Biochemist: How does an antibody grip a mostly helical surface that is greasy in the middle and charged at its edges? The target comes from a Neisseria transposase of the IS116/IS110/IS902 family.

Target sequence: MTKYGNRRIRGSLFMAALVAFKNNYFPAFTNRLKKAKKPKMLIIGALMRKILVVAFNLYKTETDFDKTRYQTA

Starting antibody Fv: VH: EVQLVQSGAEVKKPGESLKISCKGSGYFFFVATIAWVRQMPGKGLEWMGMIIAVLDAIRYSPSFQGQVTISADKSITTAYLQWSSLKASDTAMYYCARWEGRGDPRINYWGQGTLVTVSS VL: DIVMTQTPLSSPVTLGQPASISCRSSQSLLDSKGDNKLSWLQQRPGQPPRLLIYKASTRYSGVPDRFSGSGAGTDFTLKISRVEAEDVGVYYCMQELQLPRTFGGGTKVEIK

Folding the sequences together gives this model.
Amino acid sequence: MTKYGNRRIRGSLFMAALVAFKNNYFPAFTNRLKKAKKPKMLIIGALMRKILVVAFNLYKTETDFDKTRYQTA
Amino acid sequence: EVQLVQSGAEVKKPGESLKISCKGSGYFFFVATIAWVRQMPGKGLEWMGMIIAVLDAIRYSPSFQGQVTISADKSITTAYLQWSSLKASDTAMYYCARWEGRGDPRINYWGQGTLVTVSS
Amino acid sequence: DIVMTQTPLSSPVTLGQPASISCRSSQSLLDSKGDNKLSWLQQRPGQPPRLLIYKASTRYSGVPDRFSGSGAGTDFTLKISRVEAEDVGVYYCMQELQLPRTFGGGTKVEIK
């Protein structure tokens, strides 16, 4: 049972999380976990989930998904 | 600093293939929306389509569906626009543009443009 | 597709005087959150476009306050309170409510 669905998306999220960790693209999120002394791989896993949420929210905004539901004629 | 650097100008003949690029730096490529916009000589702007790299989520304007291919190479933070067979009517300036995806304005960085000239 | 109609096509303006550009959409641009999904772009000669205004009335960072946006629903206006030489270019409205994103035809602002 995979946490993130198919293997290709999880691989893409893992790469994204590594880049986000190395370049500190989520500083408040990452720094909180570092202050709590979390292991690096646990922080990477948390970043994968954060990136997925951000990406899906972006997709919804770009497609105006909620508006089209209310305006179906 | 955020930059979108596009590949150089192209002079092509009808029927040739072409792939132009948009390399980003200074931002998190994976969750940005990269859009392609056409500007024909002396004309206005036309939205061609977009990609969100981490999801491989691609959407085309109906006018461009089947006419071009949008893709990305995540390892080099580069988006692409590609034609399998150019037409003279593809002569235009092509811009890539980045939307900020975290509640900020949608289009806030543009590439310098790639001039594509297709002539016999 | 949402059709965006801009007027005028050309706006010659004396330096220091106001300019006003109108944009009309074929359907309301109001989203479910109450935001008007309308942006204004400026394209100076020989340059790519740049963002001036989003959500109809919010200035993008670094945009001078002589630029203001107003309107709601289907009718929107961009105003330049005192036109300066650097404001010469073509202005576009763009809707961000739905795909495909669509642009107005553009308004050329020039100094007369």
């Amino acid at each position: 049972m995979t946490k993130y669905g198919n293997r290709r998306i999880r691989g893409s999220l893992f790469m994204a999380a590594l880049v986000a960790f190395k370049n500190n693209y989520f500083p408040a999120f990452t720094n909180r976990l570092k202050k709590a002394k979390k292991p690096k791989m646990l922080i990477i896993g948390a970043l994968m989930r954060k990136i997925l949420v951000v990406a899906f929210n972006l997709y919804k905004t770009e497609t105006d998904f909620d508006k089209t539901r209310y305006q179906t004629a | 600093e955020v930059q979108l650097v596009q590949s150089g100008a192209e002079v092509k003949k009808p029927g040739e293939s072409l792939k132009i690029s948009c390399k980003g730096s200074g931002y998190f490529f994976f969750v940005a929306t990269i859009a392609w916009v056409r500007q024909m000589p002396g004309k206005g702007l036309e939205w061609m389509g977009m990609i969100i790299a981490v999801l491989d989520a691609i959407r085309y304007s109906p006018s461009f569906q089947g006419q071009v291919t949008i893709s990305a190479d995540k390892s080099i933070t580069t988006a692409y626009l590609q034609w399998s067979s150019l037409k003279a009517s593809d002569t235009a300036m092509y811009y890539c543009a980045r939307w900020e995806g975290r509640g900020d304005p949608r289009i806030n960085y543009w590439g310098q443009g790639t001039l594509v000239t297709v002539s016999s | 597709d949402i059709v965006m109609t801009q007027t005028p096509l050309s706006s010659p303006v004396t330096l220091g005087q106001p300019a006003s550009i109108s944009c009309r959409s074929s359907q309301s641009l109001l989203d479910s959150k109450g935001d008007n999904k309308l942006s204004w772009l400026q394209q100076r000669p020989g340059q790519p476009p740049r963002l001036l205004i989003y959500k109809a009335s919010t200035r993008y960072s670094g945009v001078p306050d002589r630029f203001s946006g107003s309107g709601a629903g289907t009718d929107f206006t961009l105003k330049i309170s005192r036109v300066e030489a650097e404001d010469v270019g073509v202005y576009y409205c763009m809707q961000e409510l739905q795909l495909p994103r669509t642009f107005g035809g553009g308004t050329k602002v020039e100094i007369k």

Structural biologist: It has to match both chemistries. Here H:F28, H:F30 and H:I52 cover hydrophobic patches, while H:T33 and L:R101 engage the target's E62. H: and L: mark the heavy and light chains, each numbered sequentially, and target residues have no prefix. All structures and effects come from computing and comparing models, with nothing measured.

Biochemist: What do H:G26W and H:T33K do together?

Structural biologist: Predicted binding is reduced. The lysine makes a salt bridge to E62, where threonine made a hydrogen bond. Glycine only brushed Y25, but tryptophan covers V19, A20, Y25 and F26. The pose shifts and H:F28 loses A16, V19 and A20, so the two rings may compete for one patch.

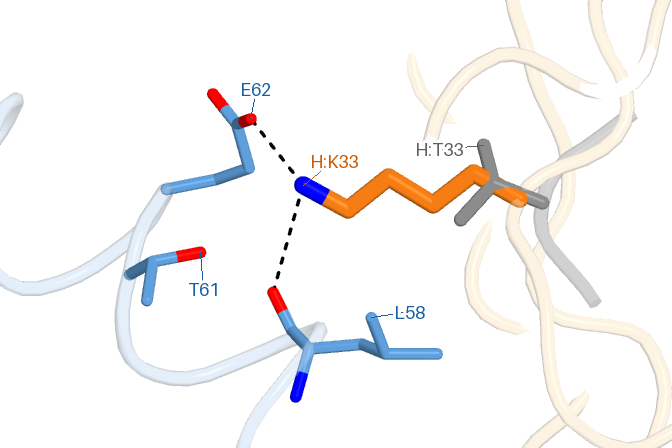
H:T33K near L58, T61 and E62, with the old side chain gray, the new one orange and target residues blue. Only one of the repeated predictions is pictured each time, with dashes for its possible hydrogen bonds; the text counts only contacts that most of the models share.

Biochemist: And H:F28T?

Structural biologist: That mutant is far less likely to bind, by the model. Phenylalanine lies against A16, V19, A20, Y25, F26 and I51, a surface that small, polar threonine probably cannot cover. The mutant has no reliable placement.

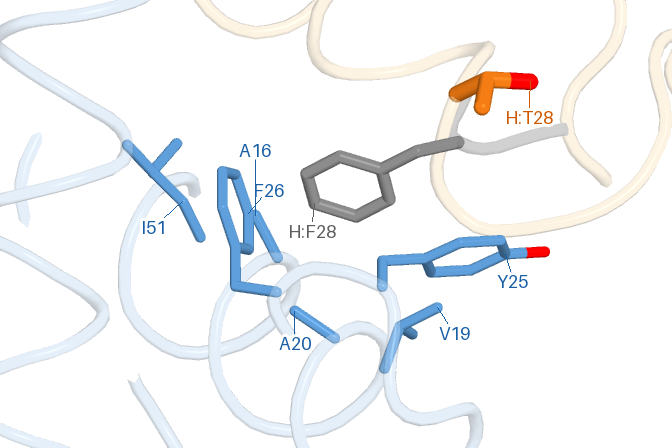
H:F28T laid onto the parent's pose, with A16, V19, A20, Y25, F26 and I51.

Biochemist: What about H:T33I with L:R101K?

Structural biologist: Predicted binding is about unchanged, so the parent stays. Isoleucine gives up the hydrogen bond to E62 but adds contact with L58. Lysine keeps the E62 salt bridge, losing the links to D64 and the E62 backbone. The extra packing may offset these losses.

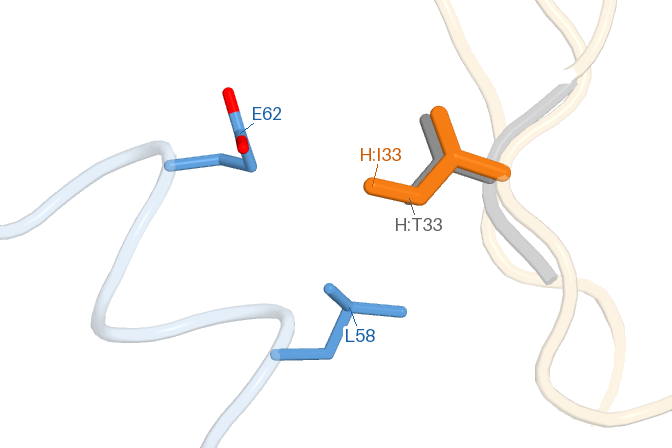
H:T33I beside L58 and E62.

Biochemist: H:R102N with L:L99W?

Structural biologist: The pair is predicted to diminish binding. Tryptophan trades leucine's contact with T63 for a glancing one with E62. Asparagine, replacing an unengaged arginine, only skims V54, N57 and L58. The antibody shifts, and H:T33 lets go of E62.

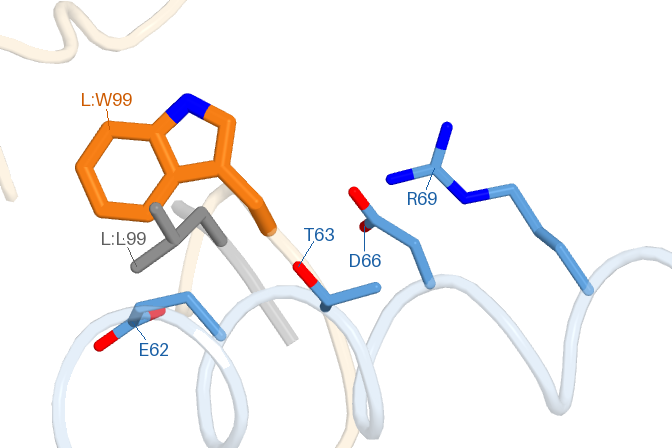
L:L99W with E62, T63, D66 and R69.

Biochemist: How do H:V31F and H:L55W fare?

Structural biologist: This mutant is predicted to bind more weakly. In the parent, H:V31 rests on V54 and H:L55 on A55. Aromatic rings may be too bulky against that helix, but the new pose is too uncertain to tell.

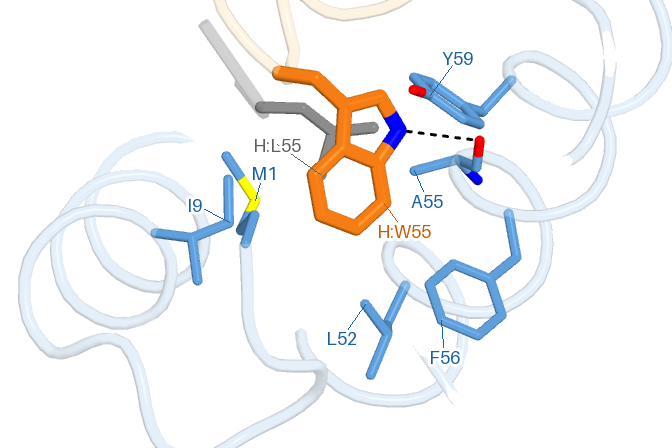
H:L55W with M1, I9, L52, A55, F56 and Y59.

Biochemist: And H:P105K with H:R106Y?

Structural biologist: Together they are predicted to be harmful. Neither original residue holds a steady contact, nor does the tyrosine, and lysine just grazes L58 and T61. The pose moves and H:T33 loses its hydrogen bond to E62, perhaps because proline was shaping the loop.

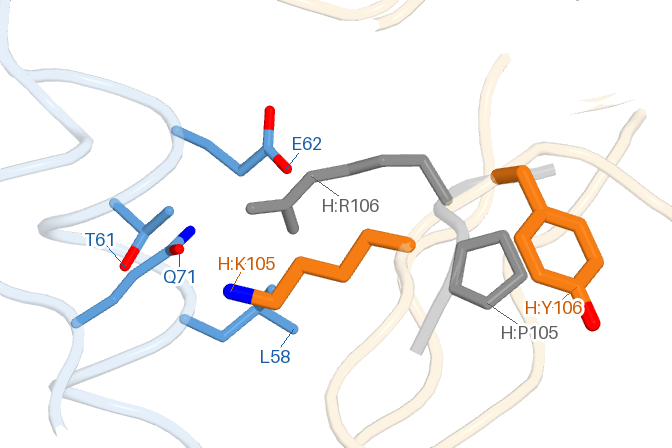
H:P105K and H:R106Y with L58, T61, E62 and Q71.

Biochemist: What does H:W99H do?

Structural biologist: It is predicted to be harmless, but no better, and is not kept. Histidine hydrogen-bonds to E62, which tryptophan hardly reached, and H:P105 meets T61. Added contacts need not improve a design.

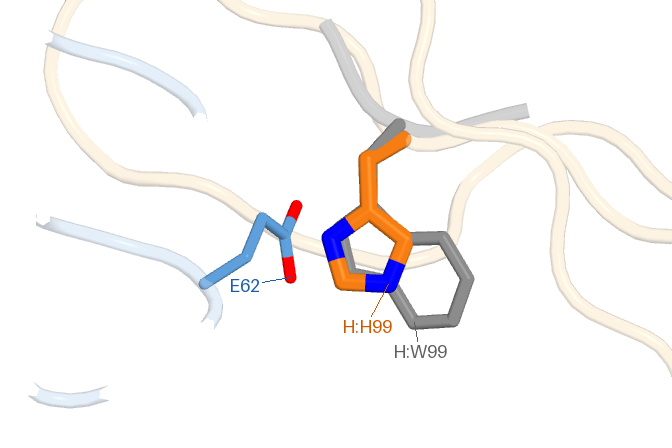
H:W99H beside E62.

Biochemist: And H:A32S with H:W99A?

Structural biologist: Predicted binding is improved, and this mutant becomes the parent. Before and after, the positions only brush L58 and E62, respectively, though H:V31 now reaches A55. Removing the bulky ring may let nearby loops settle.

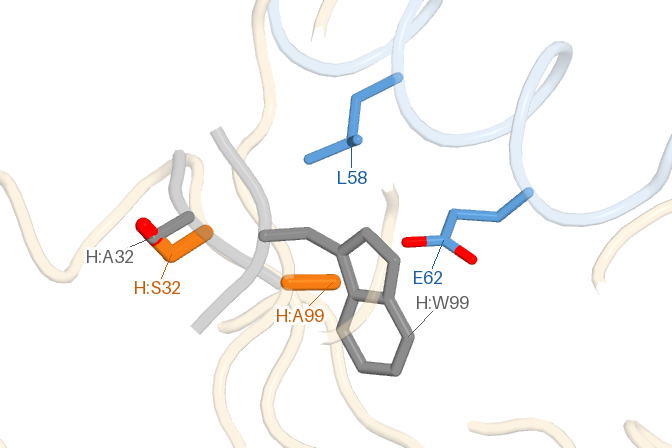
H:A32S and H:W99A with L58 and E62.

Biochemist: What about H:R106Y with L:L30F?

Structural biologist: They are predicted to boost binding, and both carry forward. H:Y106, like the arginine, has no lasting target contact, and L:F30 skims K67 as leucine did. The contacts do not explain the gain, and neither mutation can take sole credit.

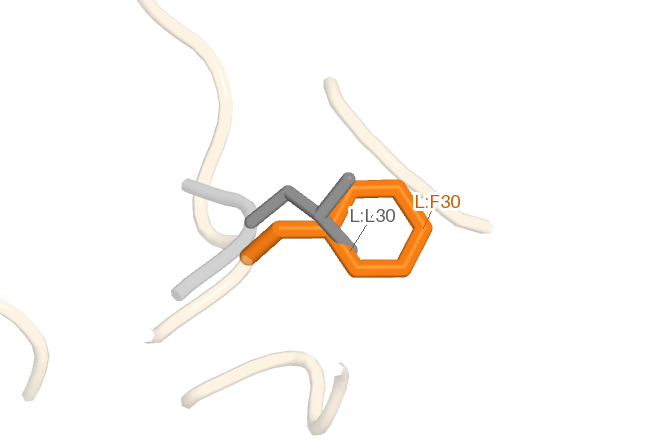
L:L30F, with no target residue close enough to draw.

Biochemist: Suppose H:A99W restores the tryptophan?

Structural biologist: The model makes that mutant less likely to bind. Either side chain scarcely reaches E62. With tryptophan, H:V54 gains a backbone hydrogen bond to S12, but H:T33 loses its bond to E62, H:R102 loses its bond to Y25, and H:P105 leaves L58. This suggests that alanine helps by giving its neighbours room.

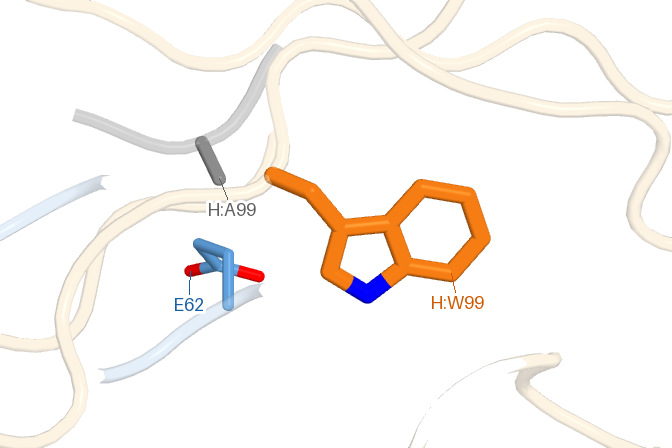
H:A99W beside E62.

Biochemist: And L:L99K, on the light chain?

Structural biologist: It is predicted to be harmful. Leucine sat against T63, whereas lysine merely grazes T61. H:P105 also leaves T61, and L:R101 loses its hydrogen bond to the E62 backbone. Despite the acidic residues nearby, a medium-sized hydrophobic side chain seems to fit better.

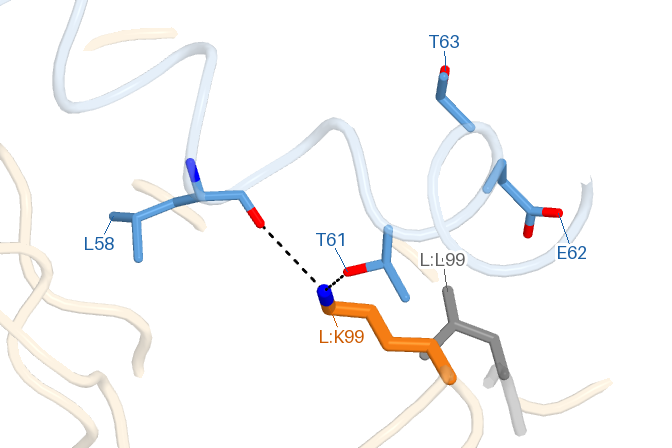
L:L99K with L58, T61, E62 and T63.

Biochemist: What happens with H:R102G?

Structural biologist: Predicted binding is reduced. In this parent, arginine lies along Y25 and F26 and hydrogen-bonds to the Y25 backbone. Glycine loses all of that, and the bond H:V54 gains to S12 apparently cannot compensate.

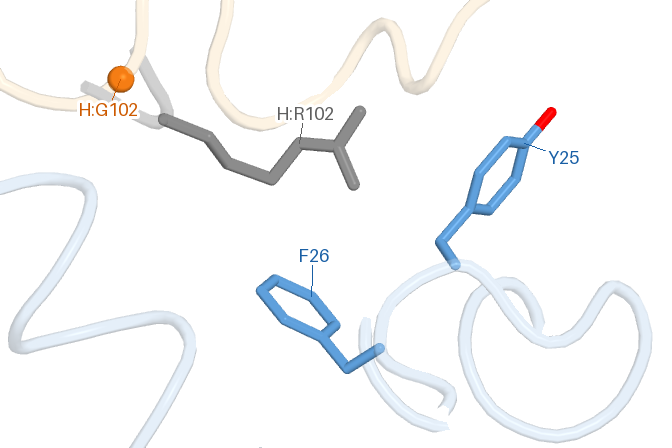
H:R102G with Y25 and F26.

Biochemist: H:T33I with H:G101R?

Structural biologist: That mutant is predicted to bind much more weakly. Isoleucine again swaps the E62 hydrogen bond for contact with L58. Arginine presses on V54, which glycine only brushed, while H:R102 and L:R101 lose their bonds to the target's backbone. H:T33I was tolerated in another pairing, so suspicion falls on H:G101R, though no mutant isolates it.

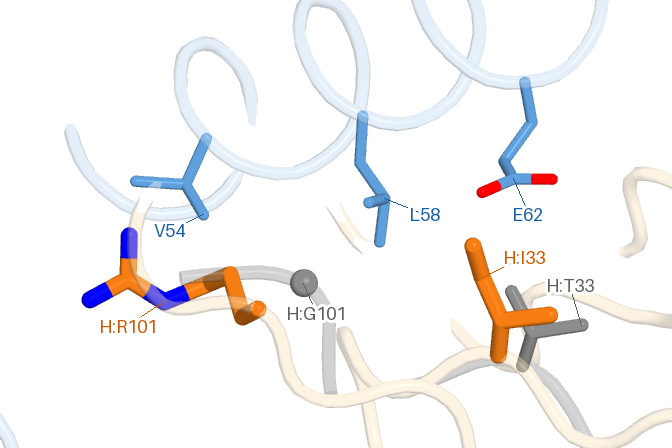
H:T33I and H:G101R with V54, L58 and E62.

Biochemist: What about H:I52V?

Structural biologist: It is predicted to diminish binding. Valine still touches L58 and Y59, and H:R59 picks up Y59, but H:T33 loses its hydrogen bond to E62. Isoleucine's extra carbon may help set the spacing there.

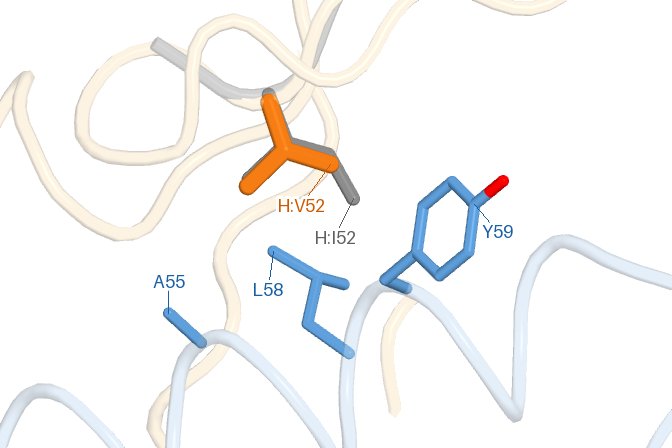
H:I52V with A55, L58 and Y59.

Biochemist: And H:A53P?

Structural biologist: This mutant is predicted to bind much more tightly and becomes the parent. Neither alanine nor proline steadily touches the target, so contacts offer no explanation. Proline restricts the backbone and may hold H:I52, H:V54 and H:L55 in a favorable arrangement.

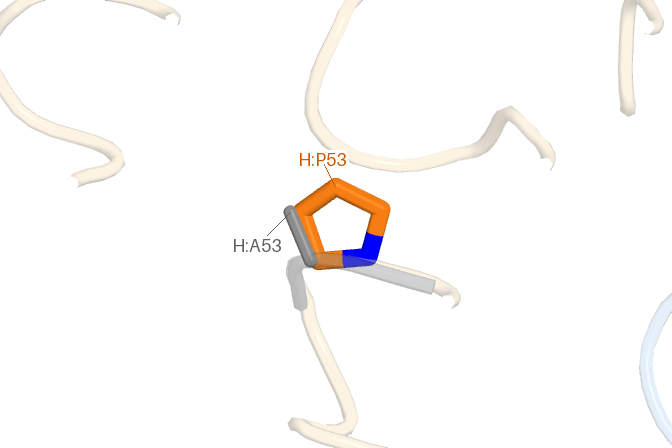
H:A53P, with no target residue near enough to draw.

Biochemist: Which design comes out best overall?

Structural biologist: That one, carrying H:A32S, H:A53P, H:W99A, H:R106Y and L:L30F. By the model, it is far more likely to bind than the start, and its interface is confidently predicted.

Its sequence: VH: EVQLVQSGAEVKKPGESLKISCKGSGYFFFVSTIAWVRQMPGKGLEWMGMIIPVLDAIRYSPSFQGQVTISADKSITTAYLQWSSLKASDTAMYYCARAEGRGDPYINYWGQGTLVTVSS VL: DIVMTQTPLSSPVTLGQPASISCRSSQSLFDSKGDNKLSWLQQRPGQPPRLLIYKASTRYSGVPDRFSGSGAGTDFTLKISRVEAEDVGVYYCMQELQLPRTFGGGTKVEIK

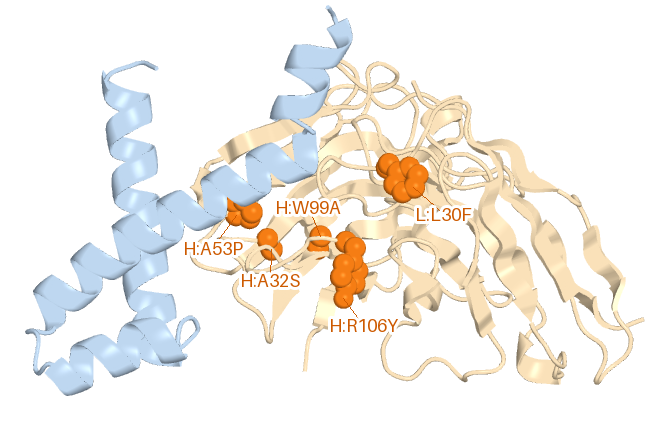
The whole final complex, with the target pale blue, the binder pale orange and side chains that differ from the start as orange spheres.

Biochemist: So what does this target want from a binder?

Structural biologist: The predictions favor an aromatic ring at H:F28 for the patch around V19 and Y25, flanked by H:F30 and the long side chain of H:R102. Aliphatic residues at H:V31, H:I52 and H:L55 suit the helix from V54 to Y59, as L:L99 suits T63. At the charged edges, H:T33 and L:R101 hold E62, and H:D56 pairs with R8. Behind these contacts, the models prefer a small H:A99 and a rigid H:P53.

They disfavor shrinking H:F28, H:I52 or H:R102, and putting lysine at L:L99. Added bulk at H:G26, H:V31, H:L55 or H:G101 also looks risky, although that evidence comes only from paired mutations.